The surface this antibody Fv covered on its target, an S23 ribosomal protein from Bacillota, was mostly helix with a short stretch of loop. It mixed charged and polar side chains with hydrophobic ones.

The target: MFFQKMIVWDKAKKLTIDTYRLVKFLPKEELYSLSDQMRRAAISIISNIAEGSGRVTARETRYFLGIARGSVNELHAQLIVCQELEYLTQAQVKPLMALSDEVRRMLTSLIAKESYD

The starting design: VH: EVQLQESGPSLVKPSQTLSLTCSVTGDSVKFYQWSWIRKFPGNKLEYMGYITRGGNPSYHPSLKSRISITRDTSKNQYYLQLNSVTTEDTATYYCASSTEFVWGAGTTVTVSS VL: DIVLTQSPATLSVTPGDSVSLSCRASQSVLKALHWYQQKSHESPRLLIKYGDELNSGIPSRFSGSGSGTDFTLSINSVETEDFGMYFCQQVLSQDATFGGGTKLEIK

The two are predicted to dock like this:
Amino acid sequence: MFFQKMIVWDKAKKLTIDTYRLVKFLPKEELYSLSDQMRRAAISIISNIAEGSGRVTARETRYFLGIARGSVNELHAQLIVCQELEYLTQAQVKPLMALSDEVRRMLTSLIAKESYD
Amino acid sequence: EVQLQESGPSLVKPSQTLSLTCSVTGDSVKFYQWSWIRKFPGNKLEYMGYITRGGNPSYHPSLKSRISITRDTSKNQYYLQLNSVTTEDTATYYCASSTEFVWGAGTTVTVSS
Amino acid sequence: DIVLTQSPATLSVTPGDSVSLSCRASQSVLKALHWYQQKSHESPRLLIKYGDELNSGIPSRFSGSGSGTDFTLSINSVETEDFGMYFCQQVLSQDATFGGGTKLEIK
Repeated sequence: MFFQKMIVWDKAKKLTIDTYRLVKFLPKEELYSLSDQMRRAAISIISNIAEGSGRVTARETRYFLGIARGSVNELHAQLIVCQELEYLTQAQVKPLMALSDEVRRMLTSLIAKESYD
Repeated sequence: EVQLQESGPSLVKPSQTLSLTCSVTGDSVKFYQWSWIRKFPGNKLEYMGYITRGGNPSYHPSLKSRISITRDTSKNQYYLQLNSVTTEDTATYYCASSTEFVWGAGTTVTVSS
Repeated sequence: DIVLTQSPATLSVTPGDSVSLSCRASQSVLKALHWYQQKSHESPRLLIKYGDELNSGIPSRFSGSGSGTDFTLSINSVETEDFGMYFCQQVLSQDATFGGGTKLEIK
């Protein structure tokens, strides 16, 4: 409930949904490898934002937000690999690359804010 | 900076192969994805296909059986071949780069006996 | 196949009017949608890329909005040079489908 009011949650949710749609364009050979890993990375982002929002201490909150940001970086790297393997075109990956950068910046800001509280 | 110029015949007989050349200047053809697009009488646009930086083509499903897109890095050109043309292939043909958003001027090809 | 349906097919306006052109996709294309203008005997001219990004050199009276299935091209205060054909193109799938176009004409 509380995490559903967070702007970063809305953006991460959109990133996750769009990732699920985009991986459908990967080769069938990747269904249980790259496609699966990308879906897992996206789910990890939203799961760790929700987990952090439910923690009592700032240290615990930063820990889970840090894991979420790491998962954003993982997904971003996987998008780069998809483009370099020519599984996806620049036009296909650019919207998710931009959204992932936005989510990463929001998480970085939230982590810094928890340090000052 | 990247510039594209189509060349080829303006008239092709039915059942023959339409062959067009796109000459690329300003950078190497190997660095970008390149496409062919055509505009029919009546202003309908059709994306025919593309060739990737790695030289791998991808084609519109309706054209797969008769289209070929290739390139020659030594000449800095890429090509369209469309086999077994009919009068319905009469169109203005454009070469384009989707990554640079650059289009050639277009060349009109009429398929007529 | 991702089908793009543009509406209206023809839009008759007076210079100075503000207009909106619609492009609806049969399934989500994320923000992988471009808008082109094409005047008679010219190559298509890119106006908007990725749904809402104004292309360099395009007047600010043009704007794009939308994501997923519903996209809009808006022209604030139409000028006489704006009359012509407008096309959307999705670039999510490999077939990179174009819409059927909207003709913007003088009333």

Every structure and binding outcome here came from computation, and none was measured. Residues are numbered sequentially along each chain, with the binder's marked VH or VL.

At the start, the VH CDR-H2 loop gathered around the target's E84 and E86, while the VL loops stretched from D18, R21 and F25 across to A91, Q92, K94 and P95. Each candidate was built on the best design so far, the working design, and compared with it.

Introducing VL Y50->W + V91->K + L92->T decreased predicted affinity. The original residues had rested against the target's A91, K94 and F25, with the VL L92 backbone hydrogen-bonded to Q92. The candidate could not be placed reliably, so its new contacts were unknown and no single substitution could be blamed.

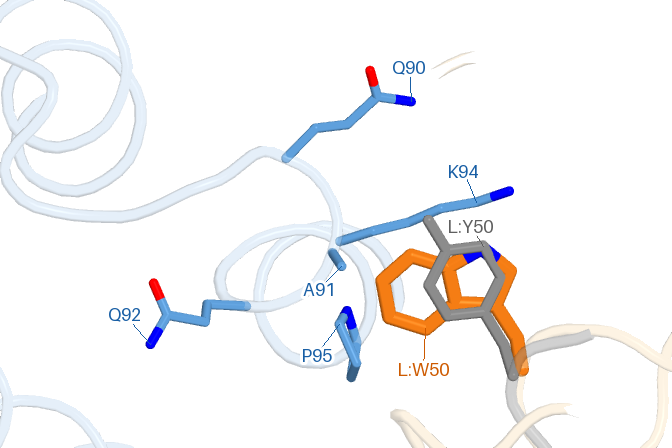
VL Y50->W, overlaid on the earlier pose near target A91, K94 and P95, with the old side chain gray, the new one orange and target residues blue. Dashes in these pictures mark polar contacts in a single prediction; a bond that most other predictions lack is treated as absent in the text.

VL E53->T + V91->T lowered the computed affinity. One threonine removed the charge that had paired with target K94, and the other put a hydroxyl beside the methyl group of A91. Either might have hurt, but no dependable pose emerged.

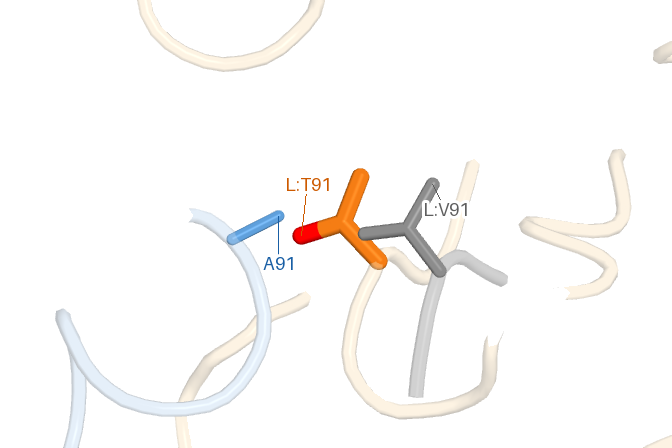
VL V91->T beside target A91.

With the working design as the baseline, VH R53->V + VL L92->F reduced predicted affinity. Valine could not keep the arginine's salt bridge to target E84, and phenylalanine put a rigid ring where leucine had met F25. The binding geometry was uncertain, and the effects were inseparable.

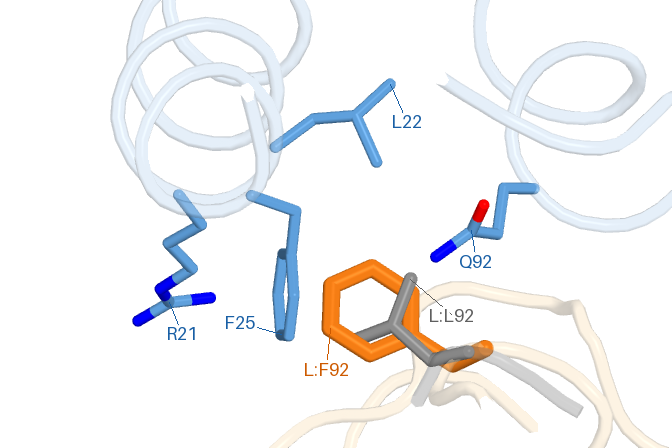
VL L92->F among target R21, L22, F25 and Q92.

The modelled interface after VL E53->D was plausibly less stable. Aspartate kept the charge that had formed a salt bridge with target K94, but on a shorter side chain. Reach may have mattered, though there was no trustworthy pose to check.

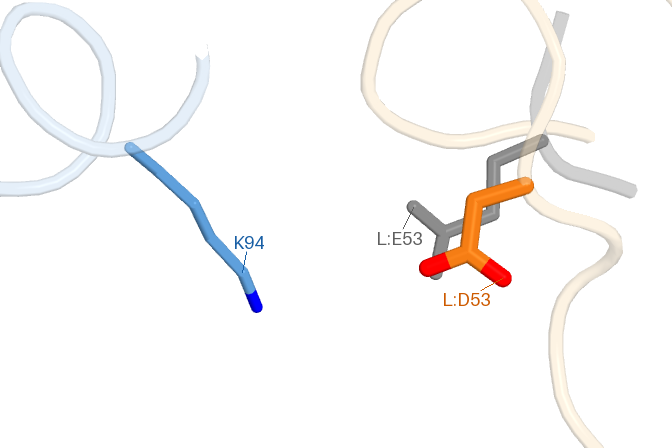
VL E53->D near target K94.

Introducing VL V91->F decreased predicted affinity. Valine had sat against target A91, and the complex became poorly defined with phenylalanine. A broad ring may have been too bulky there.

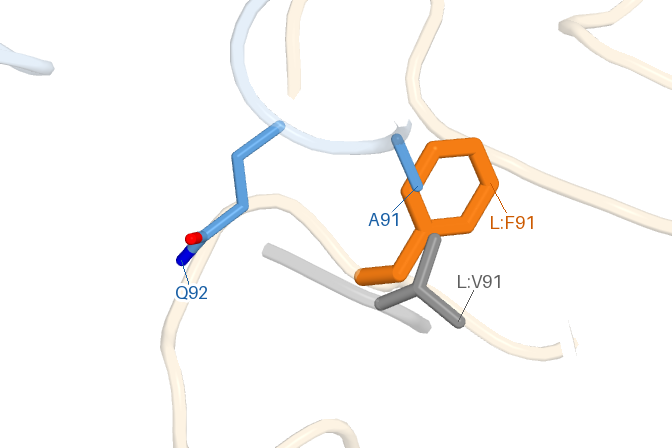
VL V91->F near target A91 and Q92.

VL Y50->Q lowered the expected affinity. The tyrosine in CDR-L2 had lain against target A91 and K94. Glutamine gave no settled pose, perhaps because it lacked a flat aromatic face to lay along the helix.

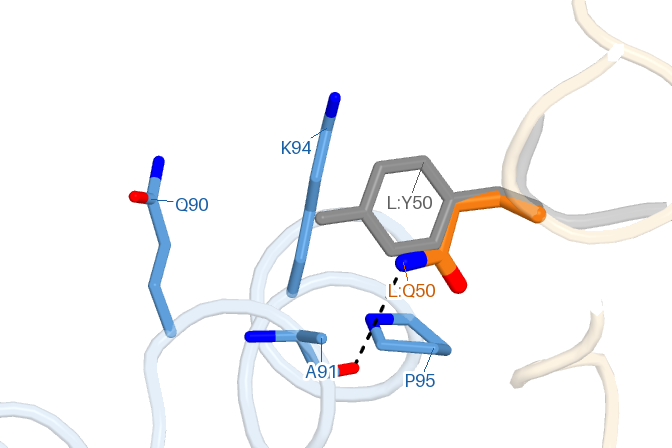
VL Y50->Q near target A91, K94 and P95.

Relative to the working design, VH T99->P + VL A32->R reduced computed affinity. The threonine had only grazed target Q90, and the alanine A91 and P95. Proline could have bent CDR-H3, or arginine could have crowded the helix, but the prediction was too uncertain to tell.

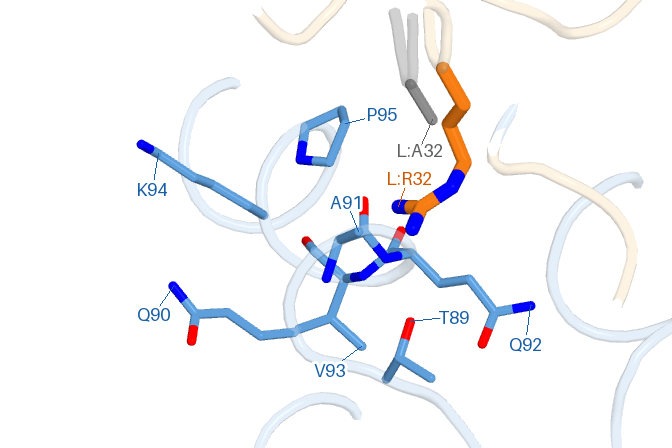
VL A32->R, overlaid on the earlier pose near target A91, Q92 and P95.

The predicted interface after VH T52->V was plausibly less stable. Threonine had both touched and hydrogen-bonded to target E86. Valine has nearly the same shape without the hydroxyl, so the loss of a reliable pose suggested that the hydrogen bond mattered.

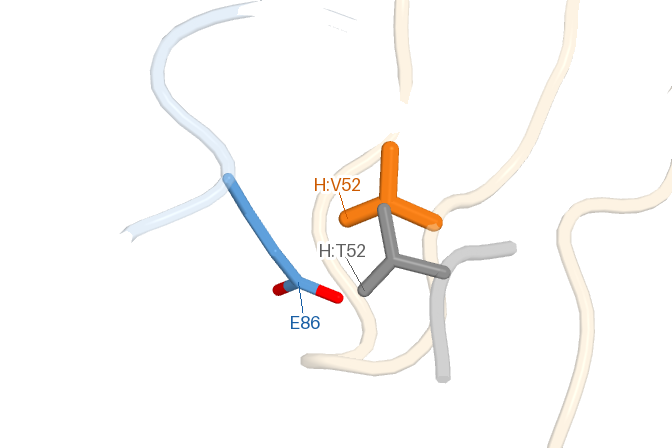
VH T52->V beside target E86.

Introducing VH R53->N + VL S28->Y + S93->M decreased predicted affinity. This removed the charge facing target E84 and enlarged the small serines lying against R21 and F25. Without a credible placement, the cause stayed open.

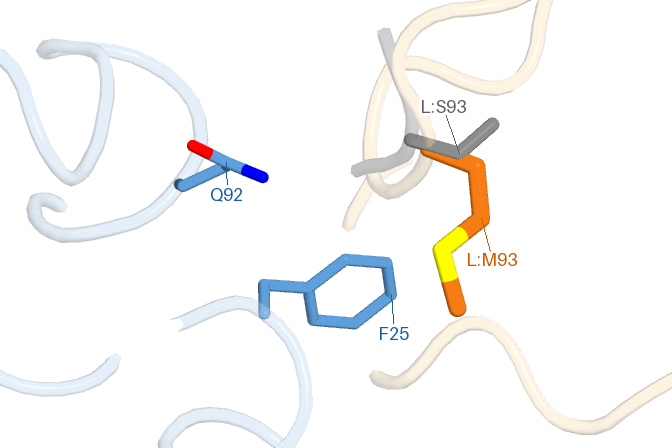
VL S93->M, overlaid on the earlier pose near target F25 and Q92.

VH Y50->F + T99->W lowered the modelled affinity. The original residues had only brushed target T89 and Q90, respectively. One lost a hydroxyl and the other gained a large ring system, but those faint contacts did not explain why the pose became uncertain.

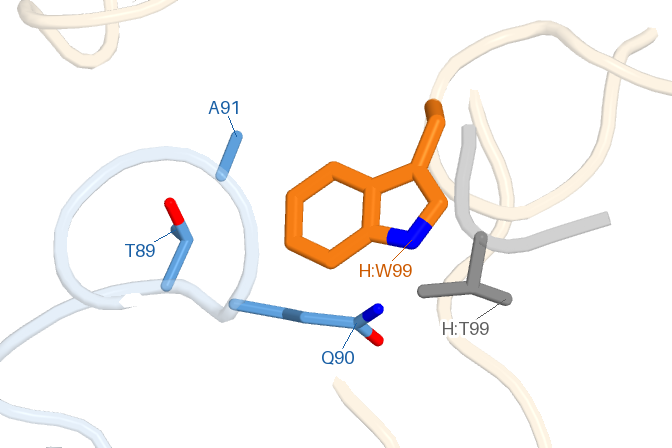
VH T99->W, overlaid on the earlier pose near target T89, Q90 and A91.

Against the working design, VL Y50->N reduced predicted affinity. Like glutamine, asparagine yielded no firm placement, and it probably could not cover target A91 and K94 as tyrosine had.

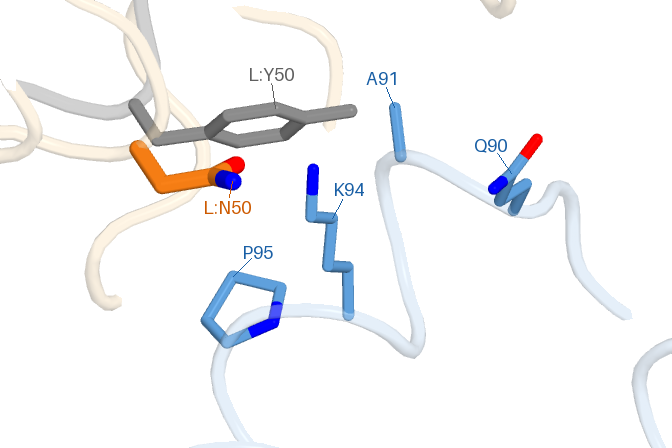
VL Y50->N near target A91, K94 and P95.

The computed interface after VL Y50->M + E53->D was plausibly less stable. Both residues facing target K94 changed, and the pose was unresolved. Since the aspartate had already fared worse alone, this said little about methionine.

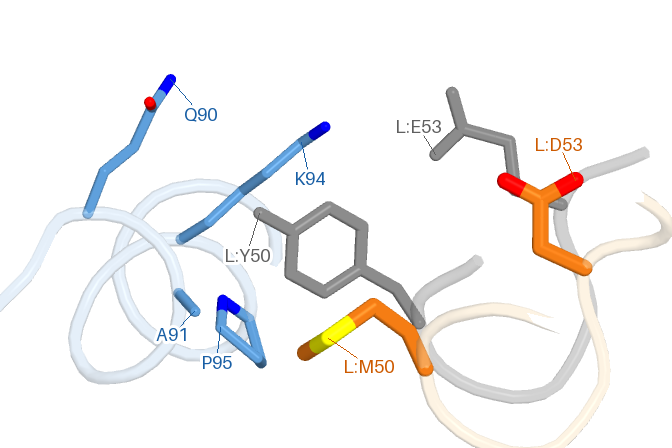
VL Y50->M + E53->D near target A91, K94 and P95.

Introducing VL V91->E increased predicted affinity, and this candidate became the working design. Glutamate lay against target A91 just as valine had. Elsewhere, VH T99 settled against Q90 and VL Y50 extended to P95, while the salt bridge from VL E53 to K94 disappeared, showing that it was dispensable in this setting. The binder may have reseated slightly, but the contacts did not explain why glutamate helped where threonine, phenylalanine and lysine had all appeared in weaker candidates.

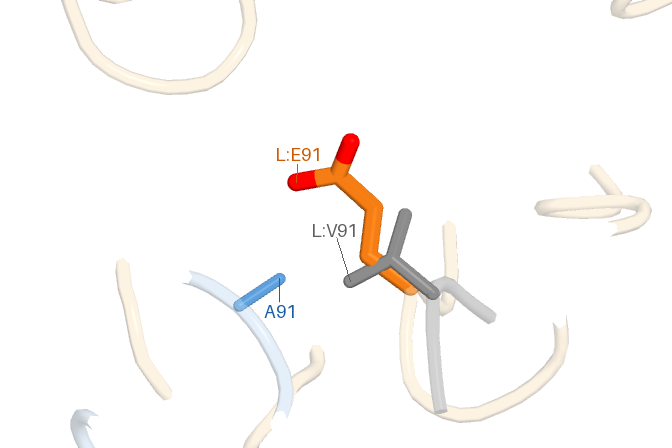
VL V91->E beside target A91.

VH G54->K raised the computed affinity and was carried forward. Glycine had offered only a backbone hydrogen bond to target E86. Lysine kept that bond, leaned against E86 and added a hydrogen bond to the backbone of E84. A long, positively charged side chain likely suited this acidic patch, although no salt bridge from it was seen.

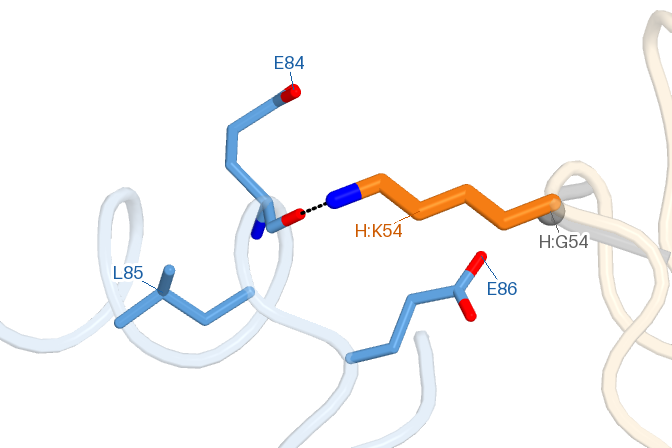
VH G54->K near target E84, L85 and E86.

With that design as the baseline, VH T99->D + VL A32->T raised predicted affinity, and both were kept. VL T32 pressed against target P95, which alanine had only skimmed, while VH D99 touched Q90 more lightly than threonine had. A modest enlargement at VL 32 may have filled a gap, but neither substitution was tested alone.

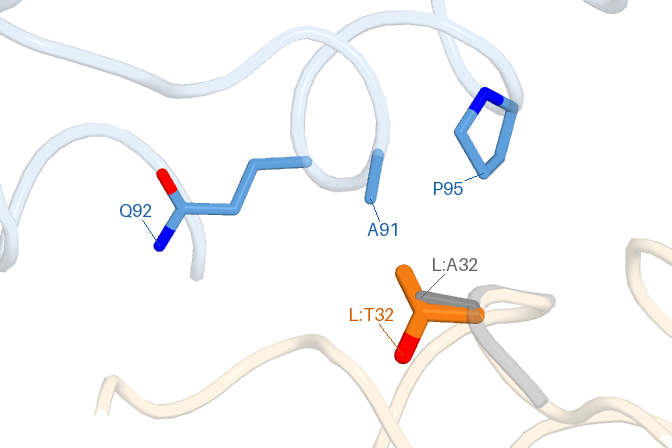
VL A32->T near target A91, Q92 and P95.

The modelled interface after VL L92->W was plausibly less stable, so the substitution was set aside. Tryptophan kept leucine's contact with target F25 and its backbone hydrogen bond to Q92, and spread over R21, L22 and Q92. Meanwhile VL S28 lost R21, and VL T32 left P95 to touch A91 and hydrogen-bond to its backbone. The larger ring may have gained ground at the expense of neighbouring CDR-L1.

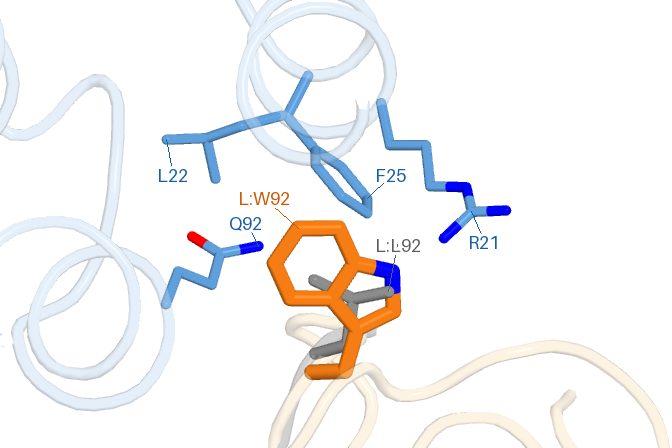
VL L92->W among target R21, L22, F25 and Q92.

Introducing VH F31->S + VL L30->V + L92->W increased predicted affinity, and all three entered the working design. The tryptophan now reached target L96 as well as R21, L22, F25 and Q92. VL V30 touched D18 and P95, where leucine had touched D18 and R21. VL T32 again moved from P95 to A91, but this time VL S28 held on to R21.

Since tryptophan alone had fared worse, one or both of its companions made the difference. The smaller valine plausibly made room for the ring and took over at P95. VH 31 had no steady target contact before or after, though an indirect contribution remained possible.

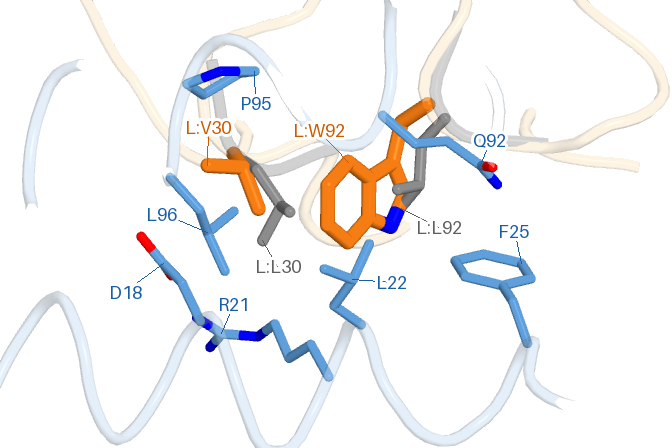
VL L92->W + L30->V among target D18, R21, L22, F25, P95 and L96.

VL Q94->R left the expected affinity about the same and was not adopted. Glutamine had made a glancing contact with target Q92, whereas arginine hydrogen-bonded to the backbone of Y87. That bond may have only offset the cost of pinning down a long, flexible side chain.

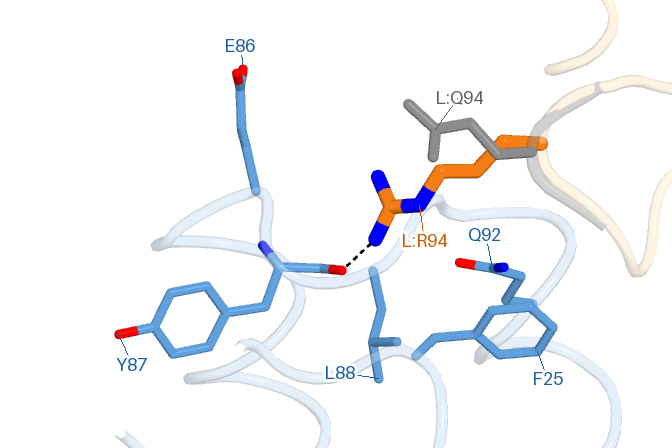
VL Q94->R near target E86, Y87 and Q92.

The best design overall carried VH F31->S + G54->K + T99->D and VL L30->V + A32->T + V91->E + L92->W. It was predicted to bind far better than the starting design, with a confidently modelled interface.

Its sequence: VH: EVQLQESGPSLVKPSQTLSLTCSVTGDSVKSYQWSWIRKFPGNKLEYMGYITRKGNPSYHPSLKSRISITRDTSKNQYYLQLNSVTTEDTATYYCASSDEFVWGAGTTVTVSS VL: DIVLTQSPATLSVTPGDSVSLSCRASQSVVKTLHWYQQKSHESPRLLIKYGDELNSGIPSRFSGSGSGTDFTLSINSVETEDFGMYFCQQEWSQDATFGGGTKLEIK

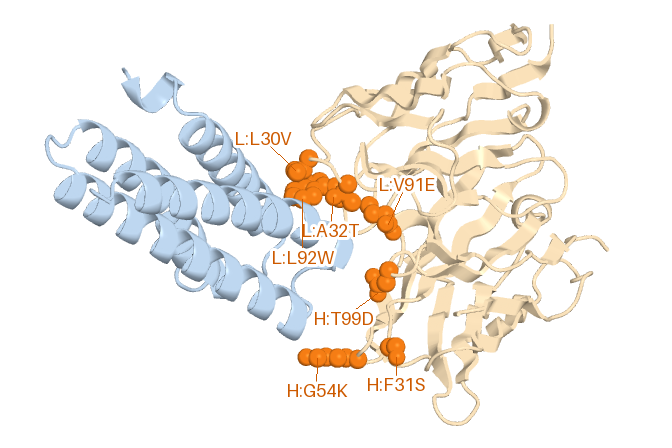
The whole final complex, with the target pale blue, the binder pale orange and side chains that differ from the start as orange spheres.

Around the target's E84 and E86, the predictions favored hydrogen-bond donors: a hydroxyl at VH 52, the original asparagine at VH 56 and lysine at VH 54. Along the helix bearing Q90, A91, K94 and P95, they favored tyrosine at VL 50 and glutamate at VL 91, plus the jointly introduced threonine at VL 32 and aspartate at VH 99. The largely hydrophobic patch of L22, F25 and L96, flanked by R21 and Q92, took tryptophan at VL 92, but this was favored only alongside valine at VL 30 and serine at VH 31.

The predictions argued against removing the VH 52 hydroxyl, swapping the VL 50 ring for an amide, putting phenylalanine at VL 91 or shortening VL E53, at least in the starting design. The final interface had neither of the original salt bridges, and relied instead on hydrogen bonds around E86 and a close fit along the helices.